A binder at this site on the DUF4362 domain-containing protein from Bacillaceae had to satisfy mixed chemistry: backbone groups along a strand and a loop, hydrophobic side chains beside them, and a scattering of charges.

Target sequence: MHEDIKNLNKFYAFVDHFEQGEKDKIRIVSYTTEGAPMLHDLEFDGTAIHSTYDSTRDGFGPGSIEEDSCDEISVVNAVTRTEYILEGCSNQEDKELIMLVVEE

Starting minibinder, 71 residues: MSEEFREMYEENREEFERIYDANGGDFELVEPAFEMFVYLYGAKKKIKIIDIDELEDFIREAYEDIKAERQ

In silico complex, binder last:
Amino acid sequence: MHEDIKNLNKFYAFVDHFEQGEKDKIRIVSYTTEGAPMLHDLEFDGTAIHSTYDSTRDGFGPGSIEEDSCDEISVVNAVTRTEYILEGCSNQEDKELIMLVVEE
Amino acid sequence: MSEEFREMYEENREEFERIYDANGGDFELVEPAFEMFVYLYGAKKKIKIIDIDELEDFIREAYEDIKAERQ
């Protein structure tokens, strides 16, 4: 059904540090159906959030490292879930990058 | 080493030792294999958020701990 995410406090701390203008960095790991780790690194340098998506550990594709620089975190609250979204991203001005979905 | 990484390490010490030995104690080979173990362990434990500096510290400390034991 839902997966319980451990270490959510580290994610919430990152959001809080961003709101306070304090530098921080975290890695969010997701997994392919086959179990390969996909790494989303988020680093707030005091001015912008540098987002790096690293798929190079997936053995079935060439892998890539996709980078962006984003200005804002938006929080979308729904009845059963909360979405944390990067906005103001330089490389994909019309697109939103989902940081994390927390299901309740 | 953070408390969370220490617990994983102690619970799975034999596997970290096997990885170390299988790669001849060569850090260039051991480091990425330790890192992969952490991610696969995290998948089982539903751990998706990692402090990058803590991960790097863990890998180095685990490597040196086993290396010292092998000497």

All structures and binding effects described here came from computation rather than experiment. At the start, the binder's short strand paired with target Arg27 and Val29, and its second and third helices supplied salt bridges. Each round edited the working design, the best binder so far.

Round 1 made Gly42Asn in the second helix, where glycine had grazed target Tyr31. The edit was computed to be favorable and was kept. Asn42 had no steady partner, but binder Lys45 now lay against target Asp4 and Lys6, and binder Lys46 formed a backbone hydrogen bond with that aspartate. The benefit probably came through a repositioned loop.

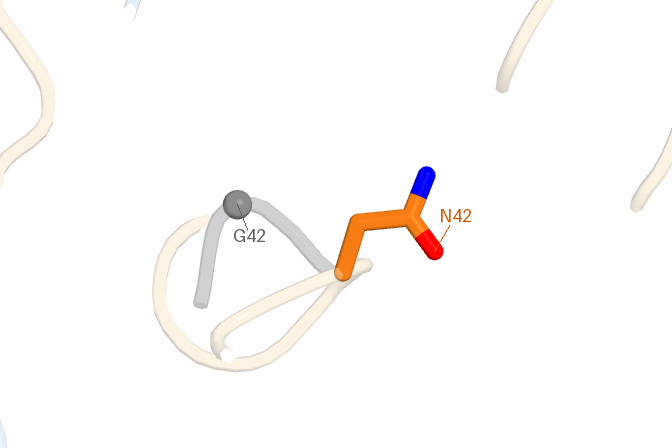
Gly42Asn, with the old binder overlaid on the new pose, old residue gray and new orange; target residues, blue in close-ups, are too distant to appear. Dashes in these pictures mark polar contacts in a single prediction; the discussion ignores those that don't recur across predictions.

Round 2 tried Lys46Leu at the loop residue whose backbone bonded to target Asp4. This was computed to be strongly unfavorable. No reliable binding pose emerged, so contacts could not explain the result.

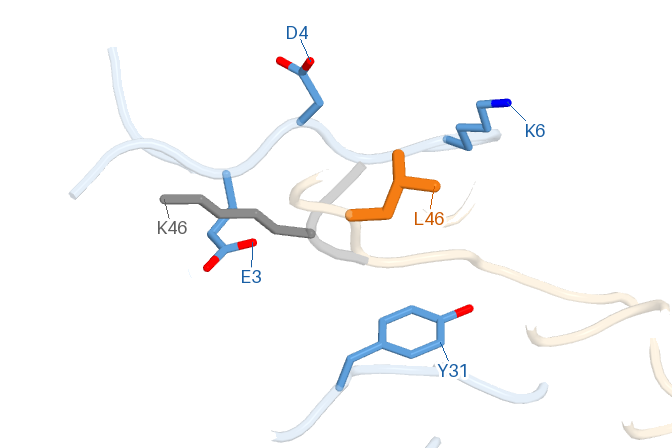
Lys46Leu, with target Glu3, Asp4, Lys6 and Tyr31.

In round 3, Ile47Phe enlarged a loop residue that touched target Ile5 and Leu100 and bonded to the Lys6 backbone. Computed to be about neutral, it was set aside. The ring also reached target Ser30, and its backbone bonded to target Asp4, without evident benefit.

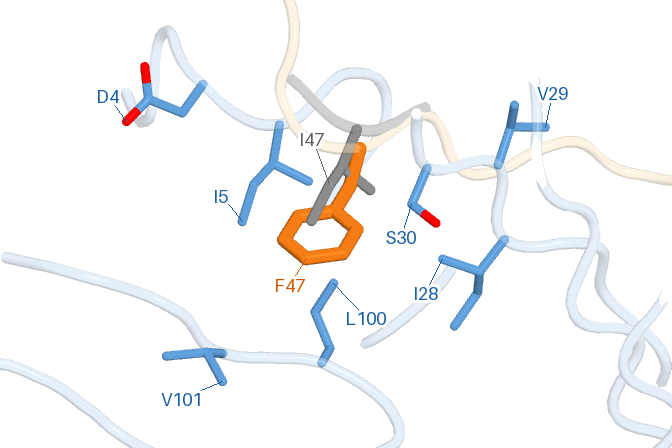
Ile47Phe, with target Asp4, Ile5, Ser30 and Leu100.

Round 4, Ile52Val, shortened a third-helix residue resting on target Lys25, Ile26, Arg27 and Asp41. Predicted binding hardly moved, and Ile52 stayed. Valine left target Asp41 but gained a backbone bond to Lys25, while binder Glu35 lost its salt bridge to target Arg27. These changes may have been minor or offsetting.

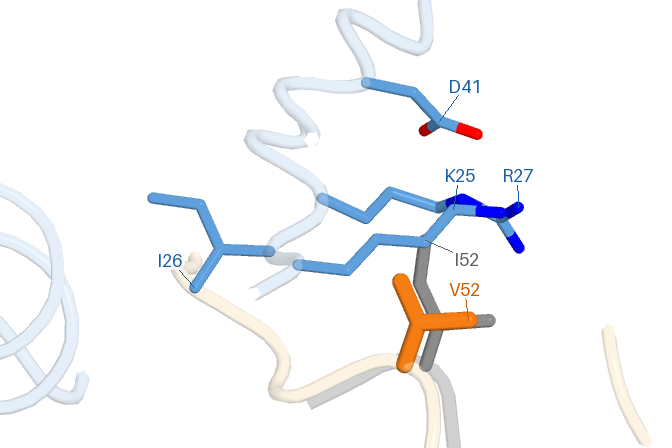
Ile52Val, with target Lys25, Ile26, Arg27 and Asp41.

Round 5 placed Ile50Ser in the strand, where isoleucine paired with the backbone of target Arg27 and touched Val29. It was computed to be highly unfavorable, and the binder could not be placed with confidence. Small, polar serine probably supported the strand less well than a branched hydrophobic residue.

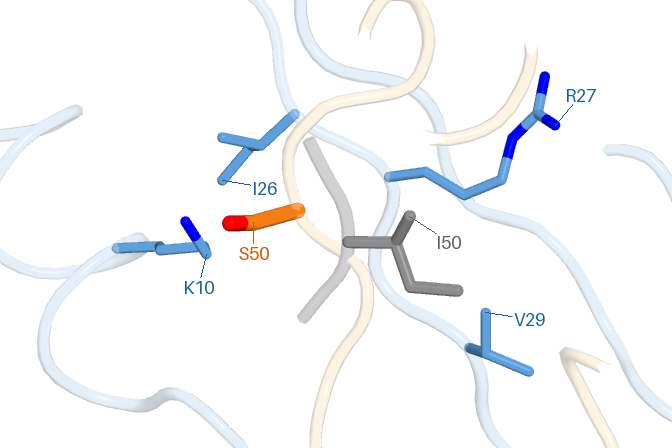
Ile50Ser overlaid on the earlier pose, with target Lys10, Ile26, Arg27 and Val29.

Round 6 combined Glu4Tyr and Ile49Trp. Glu4, in the first helix, formed a salt bridge with target Lys6 and a hydrogen bond with Asn7; Ile49, in the strand, nestled among target Ile5, Asn7, Lys10, Phe11, Ile26 and Ile28. The pair was computed to be very unfavorable, yielding no dependable pose. Tryptophan may have overfilled the pocket, though the lost charge could also have mattered.

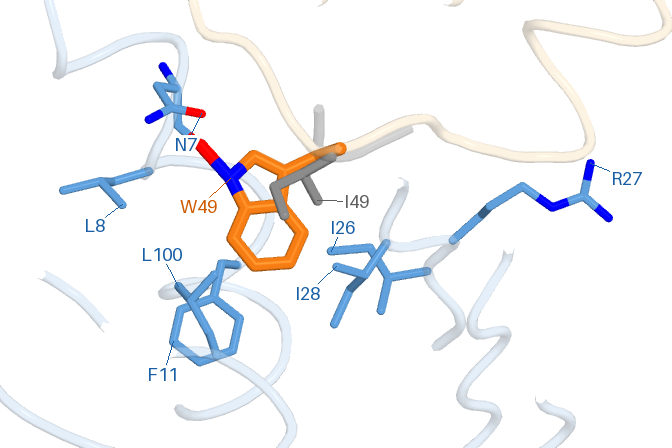
Ile49Trp, with target Asn7, Phe11, Ile26 and Ile28.

Round 7 brought Ile52Trp and Glu54Tyr to the third helix. Ile52 lay on target Lys25 through Arg27 and Asp41, and Glu54 formed a salt bridge with target Lys10. The computed effect was strongly unfavorable. Tryptophan kept the same neighbors, while tyrosine only brushed the lysine. Lost charge pairing or added bulk could have been responsible.

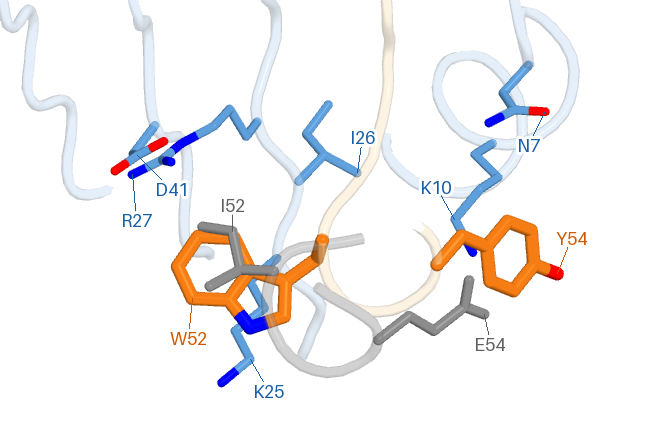
Ile52Trp and Glu54Tyr, with target Lys10, Lys25, Ile26, Arg27 and Asp41.

Round 8 made Lys48His in the strand, where lysine leaned on target Lys6 and paired with the Val29 backbone. Computed to be favorable, it entered the working design. Histidine preserved both contacts, and binder Asn42 gained a hydrogen bond to target Lys6. Removing a positive charge beside that lysine plausibly eased repulsion.

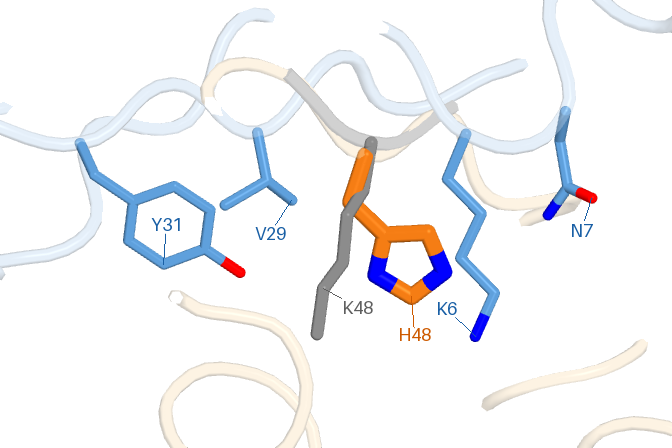
Lys48His, with target Lys6, Asn7, Val29 and Tyr31.

In round 9, Ile49Lys replaced the strand side chain seated against target Ile5, Asn7, Phe11, Ile26 and Ile28. The edit was computed to be sharply unfavorable. No trustworthy complex was predicted, probably because burying a charge in this largely hydrophobic pocket was costly.

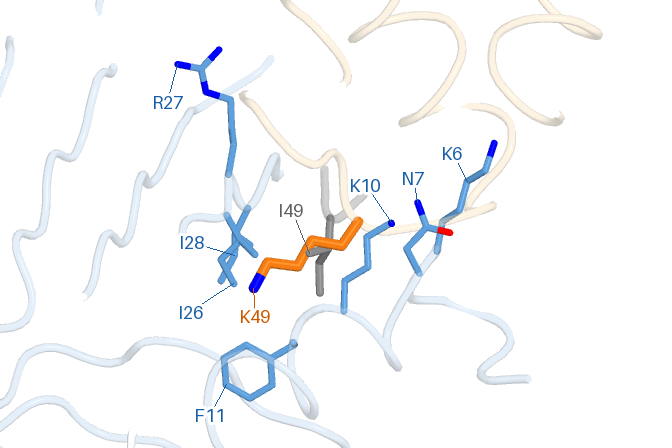
Ile49Lys overlaid on the earlier pose, with target Lys10, Phe11, Ile26 and Ile28.

Round 10 tried Asp53Gln in the third helix, where aspartate formed a salt bridge with target Lys25. It was computed to make little difference and was not kept. Glutamine found no lasting partner, suggesting that this bridge contributed little.

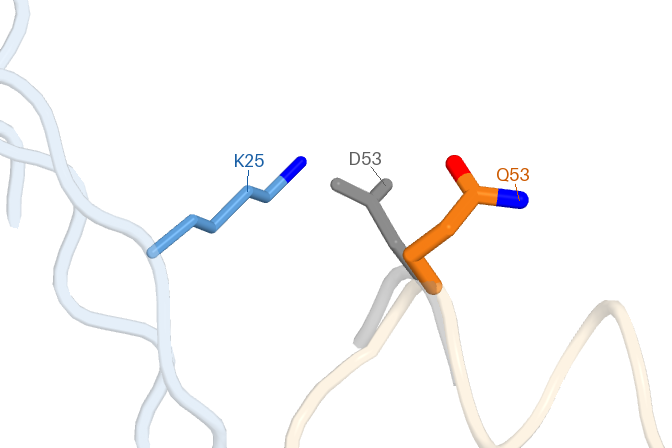
Asp53Gln, with target Lys25.

Round 11 returned to the loop with Lys46Ile; the lysine touched target Asp4 and bonded to its backbone. The result was computed to be very unfavorable. Isoleucine retained both contacts, although binder Tyr39, Lys45 and Ile52 each lost some packing. A positive charge may have suited this acidic stretch of target better.

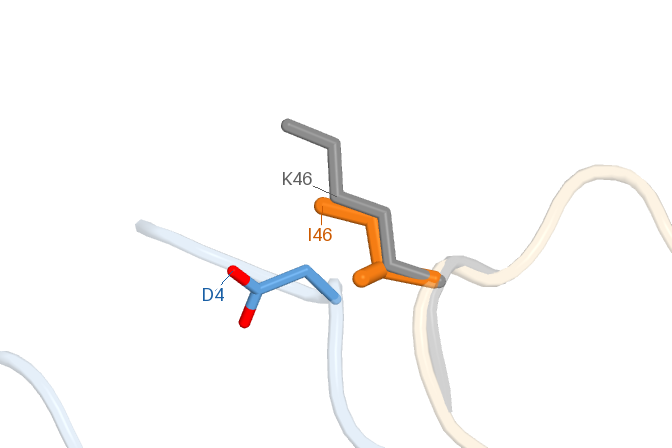
Lys46Ile, with target Asp4.

Round 12 joined Tyr39Val and Ile50Gln. Tyr39, in the second helix, hydrogen-bonded to target Arg27 and covered Val29, Pro37 and Leu39; Ile50 touched the same valine. Together they were computed to be highly unfavorable. Their backbone bonds survived, but the tyrosine's bond to the arginine vanished and neither new residue reached target Val29. Uncovering that hydrophobic surface likely contributed.

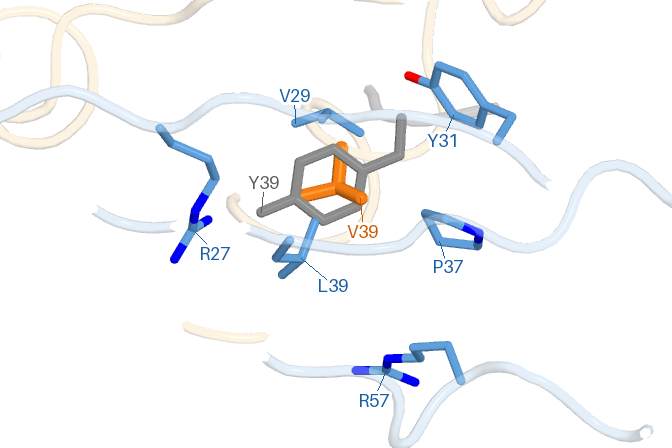
Tyr39Val, with target Arg27, Val29, Pro37 and Leu39.

Round 13 made Ile47Val and Ile50Gly, at residues touching target Ile5 and Leu100, and target Val29, respectively. This was computed to be unfavorable. Backbone pairing persisted, but the contacts with Leu100 and Val29 went. Reduced packing or glycine's flexibility could have accounted for it.

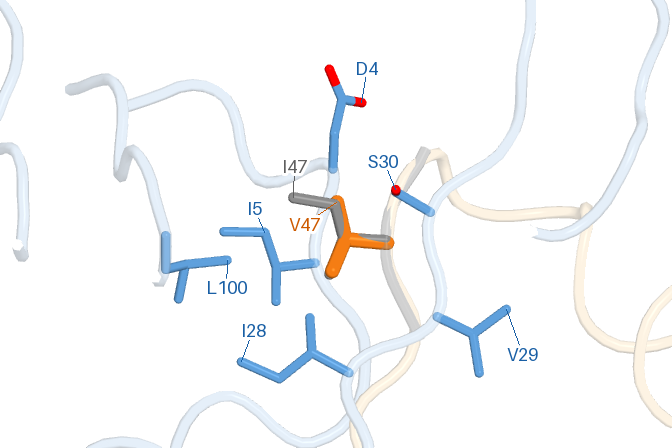
Ile47Val, with target Asp4, Ile5, Ser30 and Leu100.

Round 14 combined Glu35Asp and Asp53Gly. From the second helix, Glu35 bridged target Arg27 and Arg57, while binder Asp53 paired with target Lys25. The computed outcome was unfavorable. Only the Arg57 bridge remained. Each missing bridge had been lost harmlessly before, so their joint loss, or poorer helix formation, may have mattered.

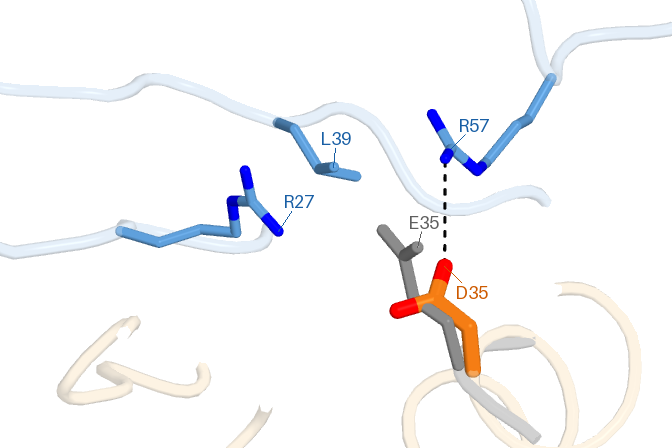
Glu35Asp, with target Arg27, Leu39 and Arg57.

In round 15, Lys46Tyr put a ring where lysine met target Asp4. It was computed to be strongly unfavorable. Tyrosine still touched the aspartate but lacked the backbone bond, and binder Lys45 lost its packing against target Asp4 and Lys6. As with leucine and isoleucine, the missing charge was a plausible cause.

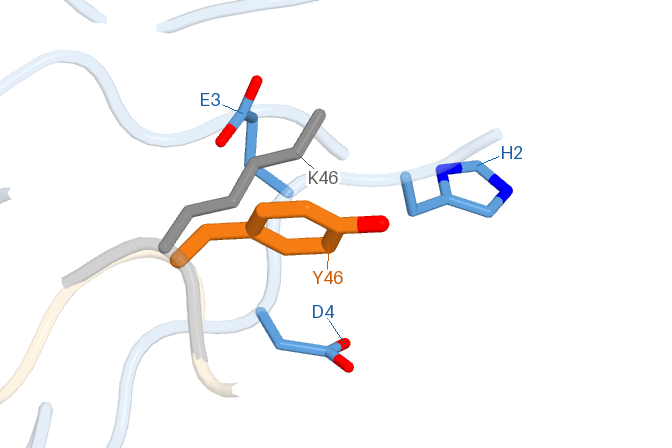
Lys46Tyr, with target His2, Glu3 and Asp4.

Round 16 paired Ile47Phe with His48Tyr. The isoleucine touched target Ile5 and Leu100, and the histidine target Lys6. The pair was computed to be favorable, and both edits were carried forward. Phe47 added target Ser30, and Tyr48 added packing against target Val29. Since Ile47Phe had been neutral in an earlier design, the gain probably came from tyrosine or from the combination.

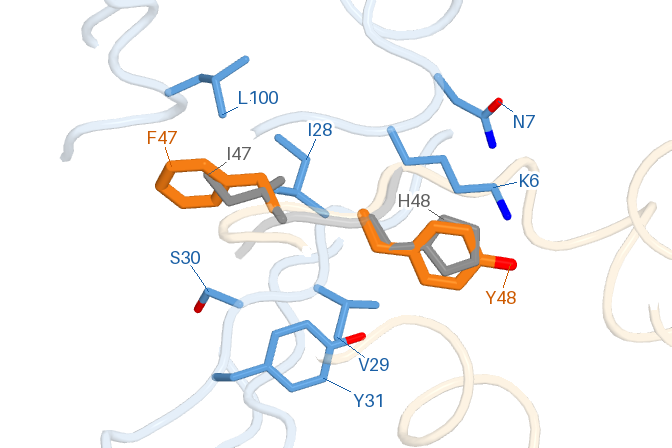
Ile47Phe and His48Tyr, with target Lys6, Val29, Ser30 and Leu100.

Round 17 made Phe47Gly and Tyr48Phe, where the first ring met target Ile5, Ser30 and Leu100, and the second target Lys6 and Val29. These edits were computed to be very unfavorable. Phe48 kept tyrosine's contacts, whereas Gly47 kept only backbone bonds, pointing to the missing side chain as the likelier cause.

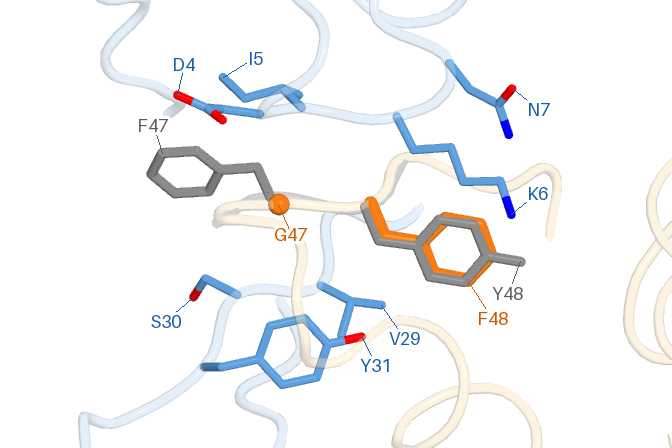
Phe47Gly and Tyr48Phe, with target Ile5, Lys6, Val29 and Ser30.

Round 18 tried Ala43Val and Ile50Tyr. The loop alanine touched target Tyr31, and the isoleucine paired with the backbone of target Arg27. The combination was computed to be sharply unfavorable. Valine added target Gly35 and tyrosine reached target Val29, but binder Glu4 lost its bridge to target Lys6, and binder Asp51 approached the like-charged target Asp24. The extra bulk may have shifted the binder.

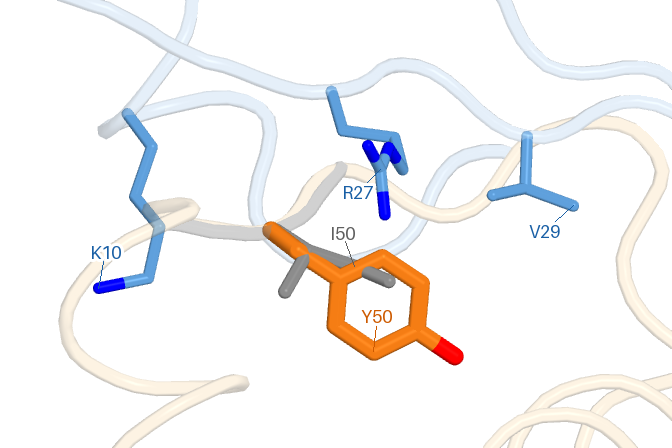
Ile50Tyr, with target Lys10, Arg27 and Val29.

The best design was that of round 16, carrying Gly42Asn, Ile47Phe and Lys48Tyr relative to the start. Its binding was computed to be far more favorable than that of the starting binder.

Final sequence: MSEEFREMYEENREEFERIYDANGGDFELVEPAFEMFVYLYNAKKKFYIIDIDELEDFIREAYEDIKAERQ

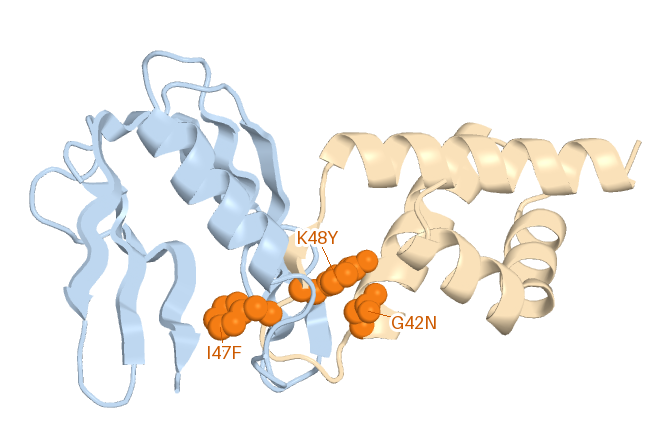
The final complex, with the target pale blue, the binder pale orange and side chains that differ from the start as orange spheres.

The predictions favored a binder whose residues 46 to 50 made backbone hydrogen bonds to target Asp4, Lys6, Arg27 and Val29. Along that segment they preferred lysine at 46 beside the target's acidic loop, a large hydrophobic residue at 47, and a neutral ring at 48 beside target Lys6. Isoleucine suited both 49, in the pocket by target Phe11, and 50, where every variant fared worse.

Around this core, the favored binder had Asn42, kept Tyr39 across the target's hydrophobic patch and a branched aliphatic residue at 52, and set Glu4, Glu35 and Glu54 against target lysines and arginines, although Tyr39 and these glutamates were only changed alongside other residues. The predictions argued against hydrophobic residues at 46, charge at 49 and serine at 50, and, less certainly, against glycine at 47 or 50 and bulky rings at 49, 50 or 52.